Researcher: A single tryptophan sits among the helices, strands and loops of this site on poly [ADP-ribose] polymerase, the target of our 70-residue minibinder.

The target sequence is MKGDLIKLFPVAAGSQKYTDVETELRTSFTPNIISIVQNMTLWKNYQLLKKQLDVNNKHNNERKLFHKRGFNRSYTGTHGAMYGNGSYFAVSATFSQGYAKPDIRNHMRMYLAKVLVGDFTTGRAGMITPPTKSSSNTTDLYDSVADNSANPTIFVVFDDIQAYPEYLTFT

The starting binder is MSDQAQMLKDMADALGLSDDQRRRIQEIIDAYPDDAEQSTLRVVLMLTPEDRKKASAWGIEEHEKFEAAV

Modelled complex:
């Protein structure tokens, strides 16, 4: 997504939307500024995929997850990104936090996104798509991967329309 | 001019900001031409707490229109 296709609408403390973001942050950070993110094309594509997953899978398994620029680089091992070459989203805001001091002039930016994780399995380095669910049906892929499918803390999606950044936070 | 630059100007209009504040908003937009997130942050930091509340109410109303359109 390009910034010139996105609209950002600031919201203030005291509004329900601000409170909703604070709740998701679970006191890990106090946001300085929160904006509502609008992207019409991405929203339409996201909603279409969400409906398709409801038909094709038991459920879309939509999660509220955190993302910031460079997050996947934090999980780069010797042979590339540890769980595949996709977009990385954290269950906890503290996992997505980049290294930044409070006195740095550039505020730390973090998105709170809706992510269609669907059916997921454990990711592996080198993946560019989720794996198949079985060797006999090569068109039936998992929808995402995680760091640990039994107790996920990180999800990785491989299609841009699987995630809709709903809020931008500056901390 | 990007969509976000126009949104910031529409916000200024809705809030009845002064010509000096509008001039400052344009300076911020021009300082961050490829970083709408940063220009938006700087504009919000310029606003008084009361103007931030007004901007928030306006923005929520605009977002409700967006939700109705999709």
């Amino acid at each position: 997504m390009k910034g010139d296709l996105i609209k950002l609408f600031p919201v203030a403390a005291g509004s329900q939307k601000y409170t909703d973001v604070e709740t998701e942050l679970r006191t890990s950070f106090t946001p300085n500024i929160i904006s509502i993110v609008q992207n019409m094309t991405l929203w339409k594509n996201y909603q279409l995929l969400k409906k398709q997953l409801d038909v094709n899978n038991k459920h879309n398994n939509e999660r509220k997850l955190f993302h910031k620029r460079g997050f996947n680089r934090s999980y780069t091992g010797t042979h590339g990104a540890m769980y595949g070459n996709g977009s990385y989203f954290a269950v906890s805001a503290t996992f997505s936090q980049g290294y930044a001091k409070p006195d740095i002039r550039n505020h730390m930016r973090m998105y709170l996104a809706k992510v269609l994780v669907g059916d997921f399995t454990t990711g592996r380095a080198g993946m560019i798509t989720p794996p198949t669910k079985s060797s006999s049906n090569t068109t039936d892929l998992y929808d995402s991967v995680a760091d640990n499918s039994a107790n996920p803390t990180i999800f990785v999606v491989f299609d841009d329309i699987q995630a809709y950044p709903e809020y931008l936070t500056f901390t | 001019m990007s969509d976000q630059a126009q949104m910031l100007k529409d916000m200024a209009d809705a809030l009845g900001l002064s010509d000096d504040q509008r001039r400052r908003i344009q300076e911020i937009i021009d300082a961050y031409p490829d970083d709408a997130e940063q220009s938006t942050l700087r504009v919000v930091l310029m606003l008084t707490p009361e103007d931030r509340k007004k901007a928030s109410a306006w923005g929520i109303e605009e977002h409700e229109k967006f939700e109705a359109a999709v």

Modeller: Every structure and binding effect here is computed, not observed. Each trial alters the template, meaning the best design so far.

Researcher: Binder glutamine 38, in helix 3, hydrogen-bonds to target Asn106. Is changing it to glutamate expected to enhance or reduce affinity?

Modeller: It is expected to do neither, so the template stays. Glu38 forms a salt bridge with target Arg109 while binder Asp35 loses its own, perhaps an even trade.

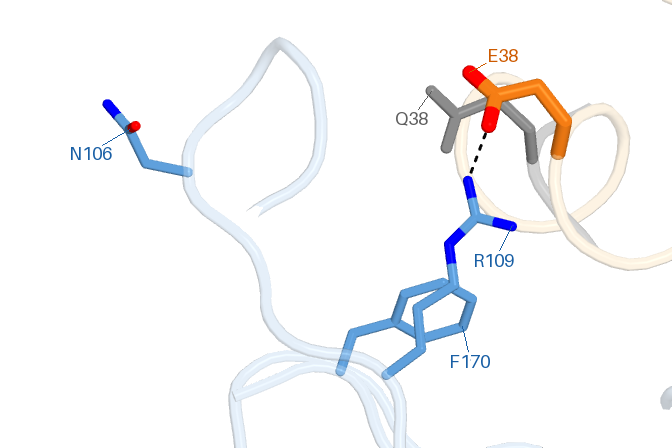
Glutamine 38 (gray) to glutamate (orange), with target Asn106, Arg109 and Phe170 in blue. Each close-up shows one of several predicted models, with close polar atoms joined by dashes; the discussion ignores those that don't recur across predictions.

Researcher: Evaluate valine 70 to threonine, at the binder's tip against target Met40 and Trp43.

Modeller: Predicted affinity shows no discernible change, and valine stays. The similarly sized threonine keeps both contacts and hydrogen-bonds to Trp43, which may only repay the cost of shedding water.

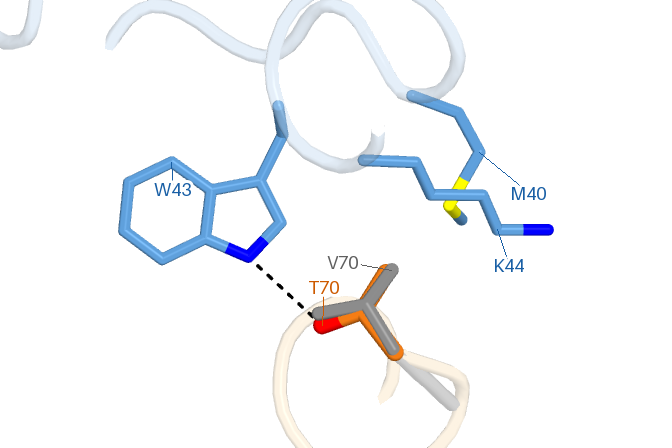
Valine 70 to threonine, with target Met40, Trp43 and Lys44.

Researcher: What happens with aspartate 35 to glycine? This binder loop residue pairs with target Arg109.

Modeller: Modelled binding weakens, so aspartate stays. No reliable pose emerges, though losing the charge or loosening the loop could be responsible.

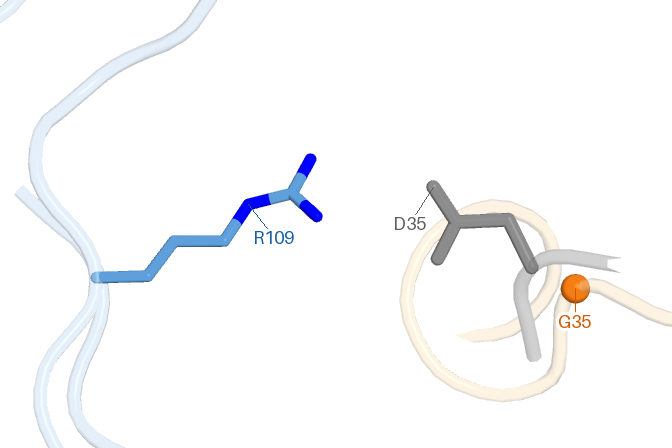
Aspartate 35 to glycine, with target Arg109.

Researcher: Binder glycine 59, in helix 4, only grazes target Phe9. Does changing it to serine strengthen binding?

Modeller: Yes, predicted binding strengthens, and Ser59 enters the template. It rests against Phe9 and hydrogen-bonds to the backbone of target Pro10, probably filling a small gap while satisfying a polar group.

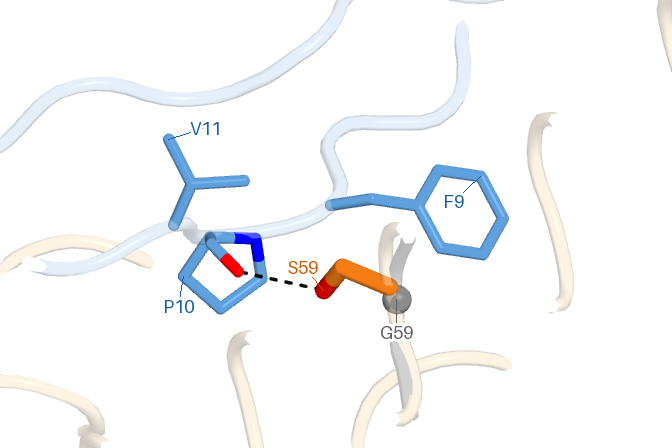
Glycine 59 to serine, with target Phe9, Pro10 and Val11.

Researcher: Does histidine 63 to phenylalanine, one turn along, improve affinity? The histidine touches target Ile36 and hydrogen-bonds to target Gln38.

Modeller: Yes, computed affinity improves, and the replacement is kept. Phe63 loses the hydrogen bond but retains Ile36, and both it and binder Ile60 meet target Lys17. Extra nonpolar packing seems to outweigh the loss.

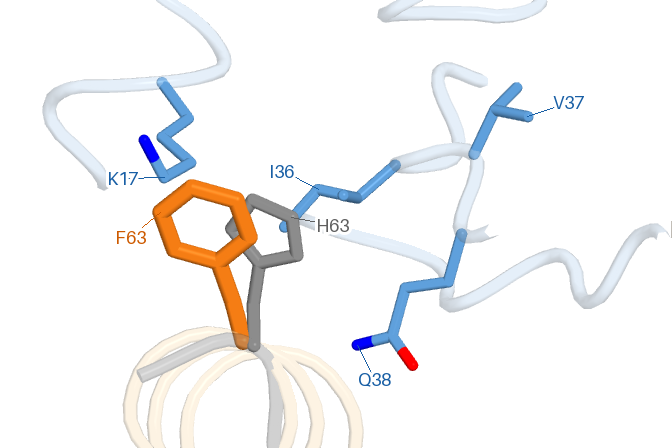
Histidine 63 to phenylalanine, with target Lys17, Ile36 and Gln38.

Researcher: Does serine 59 to leucine, beside target Phe9 and Pro10, make a weaker binder?

Modeller: Yes, a far weaker one is predicted, so serine remains. There is no dependable pose to inspect, but leucine cannot make serine's side-chain hydrogen bond and is probably too bulky.

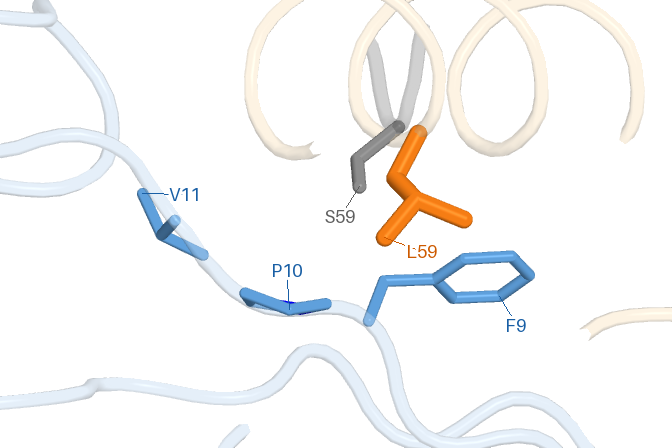
Serine 59 to leucine, with target Phe9, Pro10 and Val11.

Researcher: Binder threonine 40, in helix 3, leans on target Leu8. Should changing it to leucine enhance or reduce affinity?

Modeller: It is expected to enhance it, and Leu40 joins the template. It reaches target Pro10 as well as Leu8, so the longer, oilier side chain likely covers this hydrophobic strand better.

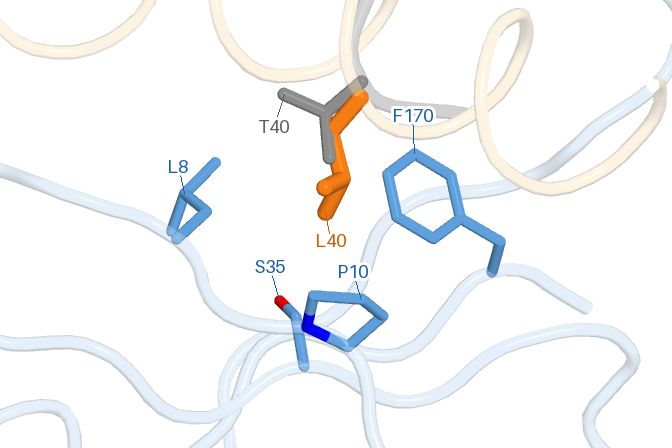
Threonine 40 to leucine, with target Leu8, Pro10 and Phe170.

Researcher: Evaluate leucine 40 to phenylalanine, against that same Leu8 and Pro10.

Modeller: No discernible effect on affinity is predicted, so leucine stays. The ring adds target Phe9, Ser35 and Phe170, while binder Asp35 loses its salt bridge. Leucine may already supply most of the useful burial.

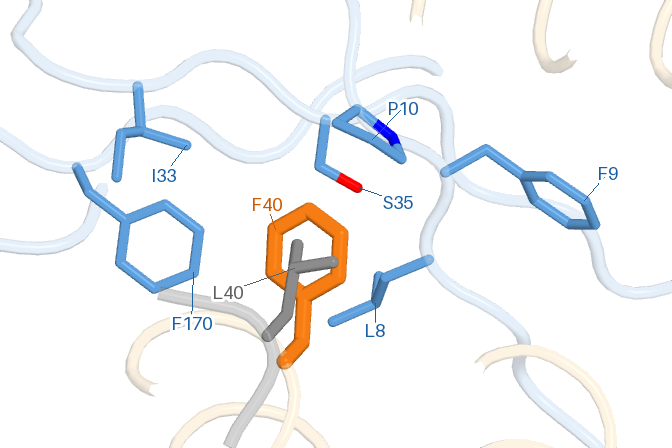
Leucine 40 to phenylalanine, with target Leu8, Phe9, Pro10, Ser35 and Phe170.

Researcher: What happens with glutamate 62 to lysine? This helix 4 residue touches target Phe9 and has a backbone hydrogen bond with target Gln38.

Modeller: Predicted binding gets weaker, and glutamate stays. Lysine keeps the Phe9 contact but not the hydrogen bond. That loss may be the cause, or the reversed charge may contribute.

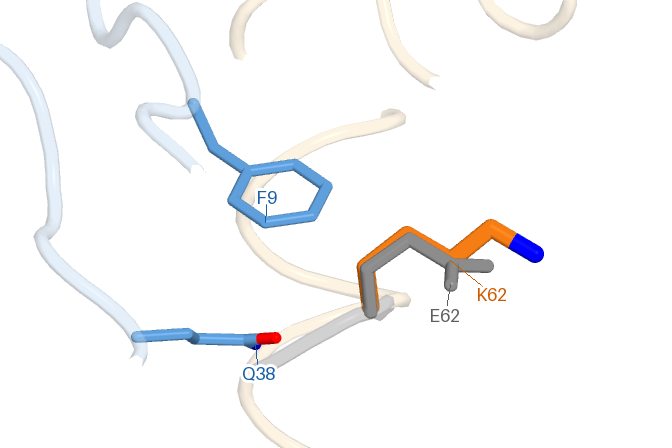
Glutamate 62 to lysine, with target Phe9 and Gln38.

Researcher: Binder phenylalanine 66, also in helix 4, lies against target Gln38, Asn39, Met40 and Trp43. Does changing it to methionine strengthen binding?

Modeller: No, modelled binding is much weaker, so the ring stays. Methionine keeps all but Asn39, while binder Glu62 loses its hydrogen bond and binder Val70 leaves Met40. Despite new contacts elsewhere, a flexible chain seems a poor substitute for a rigid aromatic face.

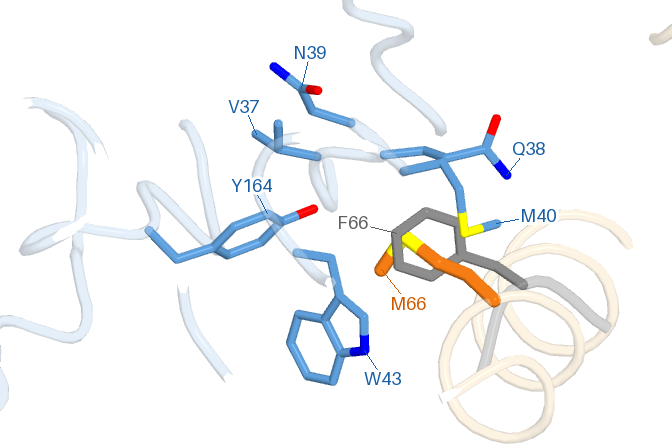
Phenylalanine 66 to methionine, with target Gln38, Asn39, Met40 and Trp43.

Researcher: Tell me whether glutamate 37 to tyrosine, in binder helix 3, improves affinity. On the target, the glutamate forms salt bridges with Arg69 and Arg109, hydrogen-bonds to Tyr111, and touches Leu8, Leu168 and Phe170.

Modeller: No, predicted affinity drops sharply, and the template stands. Tyrosine keeps only Phe170, the binder shifts, and its Leu41 loses target His107 and Phe170. A large neutral ring probably suits neither the space nor the charges.

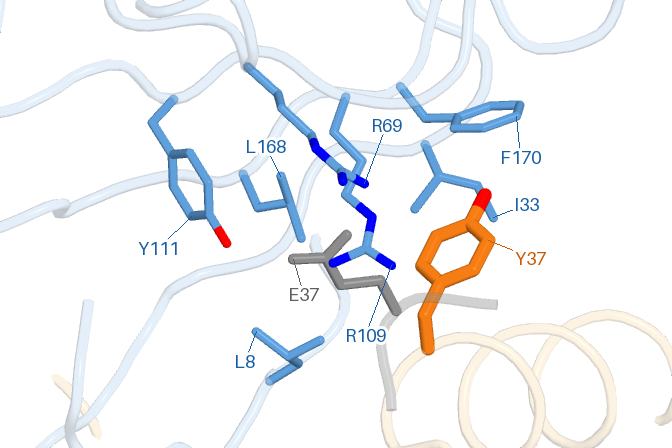
Glutamate 37 to tyrosine, with target Arg69, Arg109, Tyr111 and Phe170.

Researcher: Binder tyrosine 32, in a loop, has no consistent contact with the target. Does changing it to phenylalanine weaken binding?

Modeller: It is predicted to be no weaker, just equivalent, and tyrosine stays. Phenylalanine makes no lasting contact either, so the hydroxyl probably matters little to the interface.

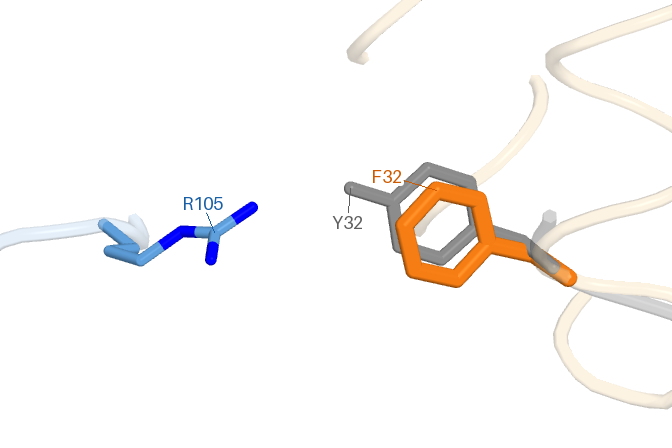
Tyrosine 32 to phenylalanine, with target Arg105.

Researcher: Is glutamate 37 to methionine expected to enhance or reduce affinity? The glutamate still engages target Arg69, Arg109 and Tyr111.

Modeller: It is expected to reduce it greatly, so glutamate remains. Methionine preserves most of the packing but neither the salt bridges nor the hydrogen bond. Together with the tyrosine result, this suggests the carboxylate itself is what counts.

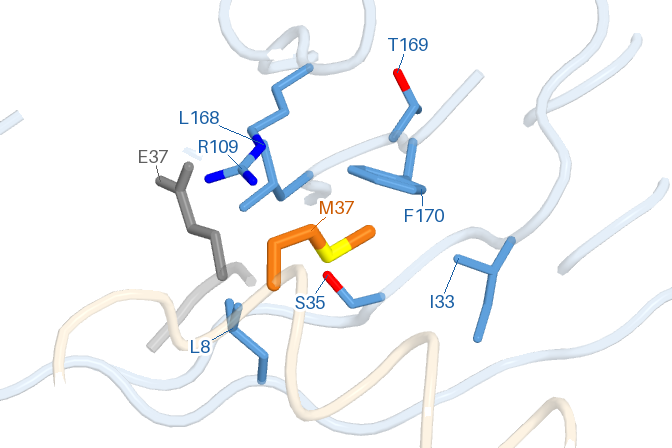
Glutamate 37 to methionine, with target Leu8, Arg109, Leu168 and Phe170.

Researcher: Evaluate binder glutamine 38 to aspartate. In the current template, the glutamine hydrogen-bonds to target Arg109.

Modeller: Computed affinity is about the same, so glutamine stays. Aspartate pairs with Arg109 and binder Asp35 again lets go. As with glutamate here, the acids appear to compete for one partner.

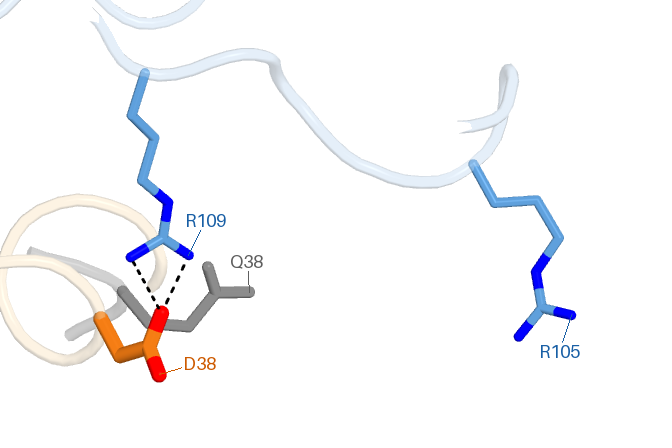
Glutamine 38 to aspartate, with target Arg105 and Arg109.

Researcher: What happens with arginine 42 to glutamate? This helix 3 residue just brushes target Arg105.

Modeller: Predicted binding improves, and the replacement is kept. Glu42 forms a salt bridge with Arg105, which also settles against binder Leu41 and Leu45. Turning like charges into an attractive pair probably outweighs losses elsewhere, including binder Asp35's salt bridge.

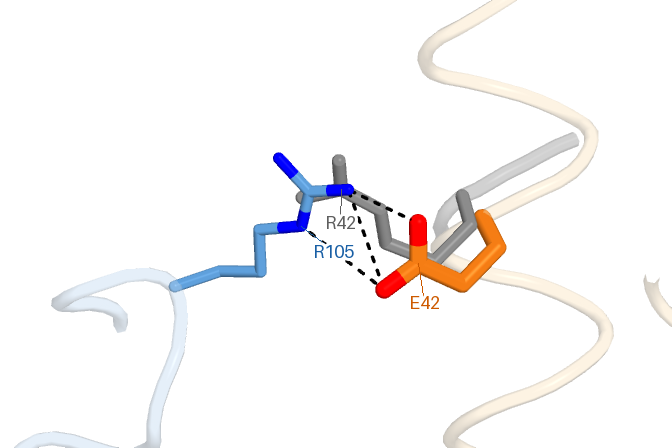
Arginine 42 to glutamate, with target Arg105.

Researcher: Which design is best overall?

Modeller: The one combining glycine 59 to serine, histidine 63 to phenylalanine, threonine 40 to leucine and arginine 42 to glutamate. It is predicted to bind far better than the start, with a confidently modelled interface.

Its sequence is MSDQAQMLKDMADALGLSDDQRRRIQEIIDAYPDDAEQSLLEVVLMLTPEDRKKASAWSIEEFEKFEAAV

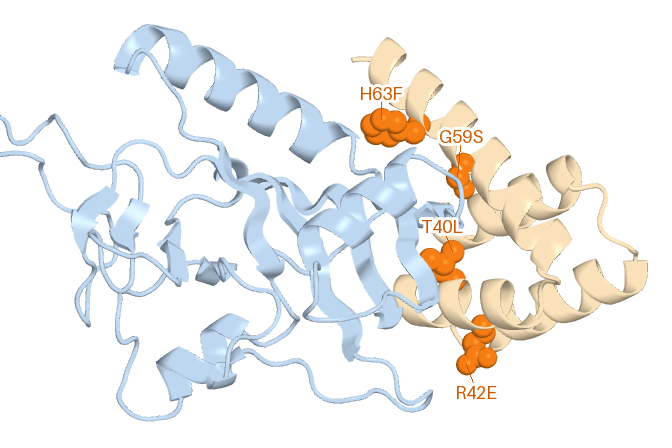
The final complex, with the target pale blue, the binder pale orange and the replaced side chains as orange spheres.

Researcher: So what does this target want from a binder?

Modeller: On binder helix 3, the predictions favor glutamate at 37, facing target Arg69, Arg109 and Tyr111, and another at 42, facing target Arg105. Position 40 prefers a hydrophobic side chain over target Leu8 and Pro10, and leucine is enough. On helix 4, they favor a small hydrogen-bonding serine at 59, phenylalanine at 63 against target Lys17 and Ile36, and phenylalanine at 66 against target Met40 and Trp43.

They disfavor neutral replacements at 37, bulk at 59 and methionine at 66 most strongly, followed by glycine at 35 and lysine at 62. Another acid at 38, a ring at 40 or a hydroxyl at 70 makes new contacts without a predicted gain, so judge each added contact against what it may cost.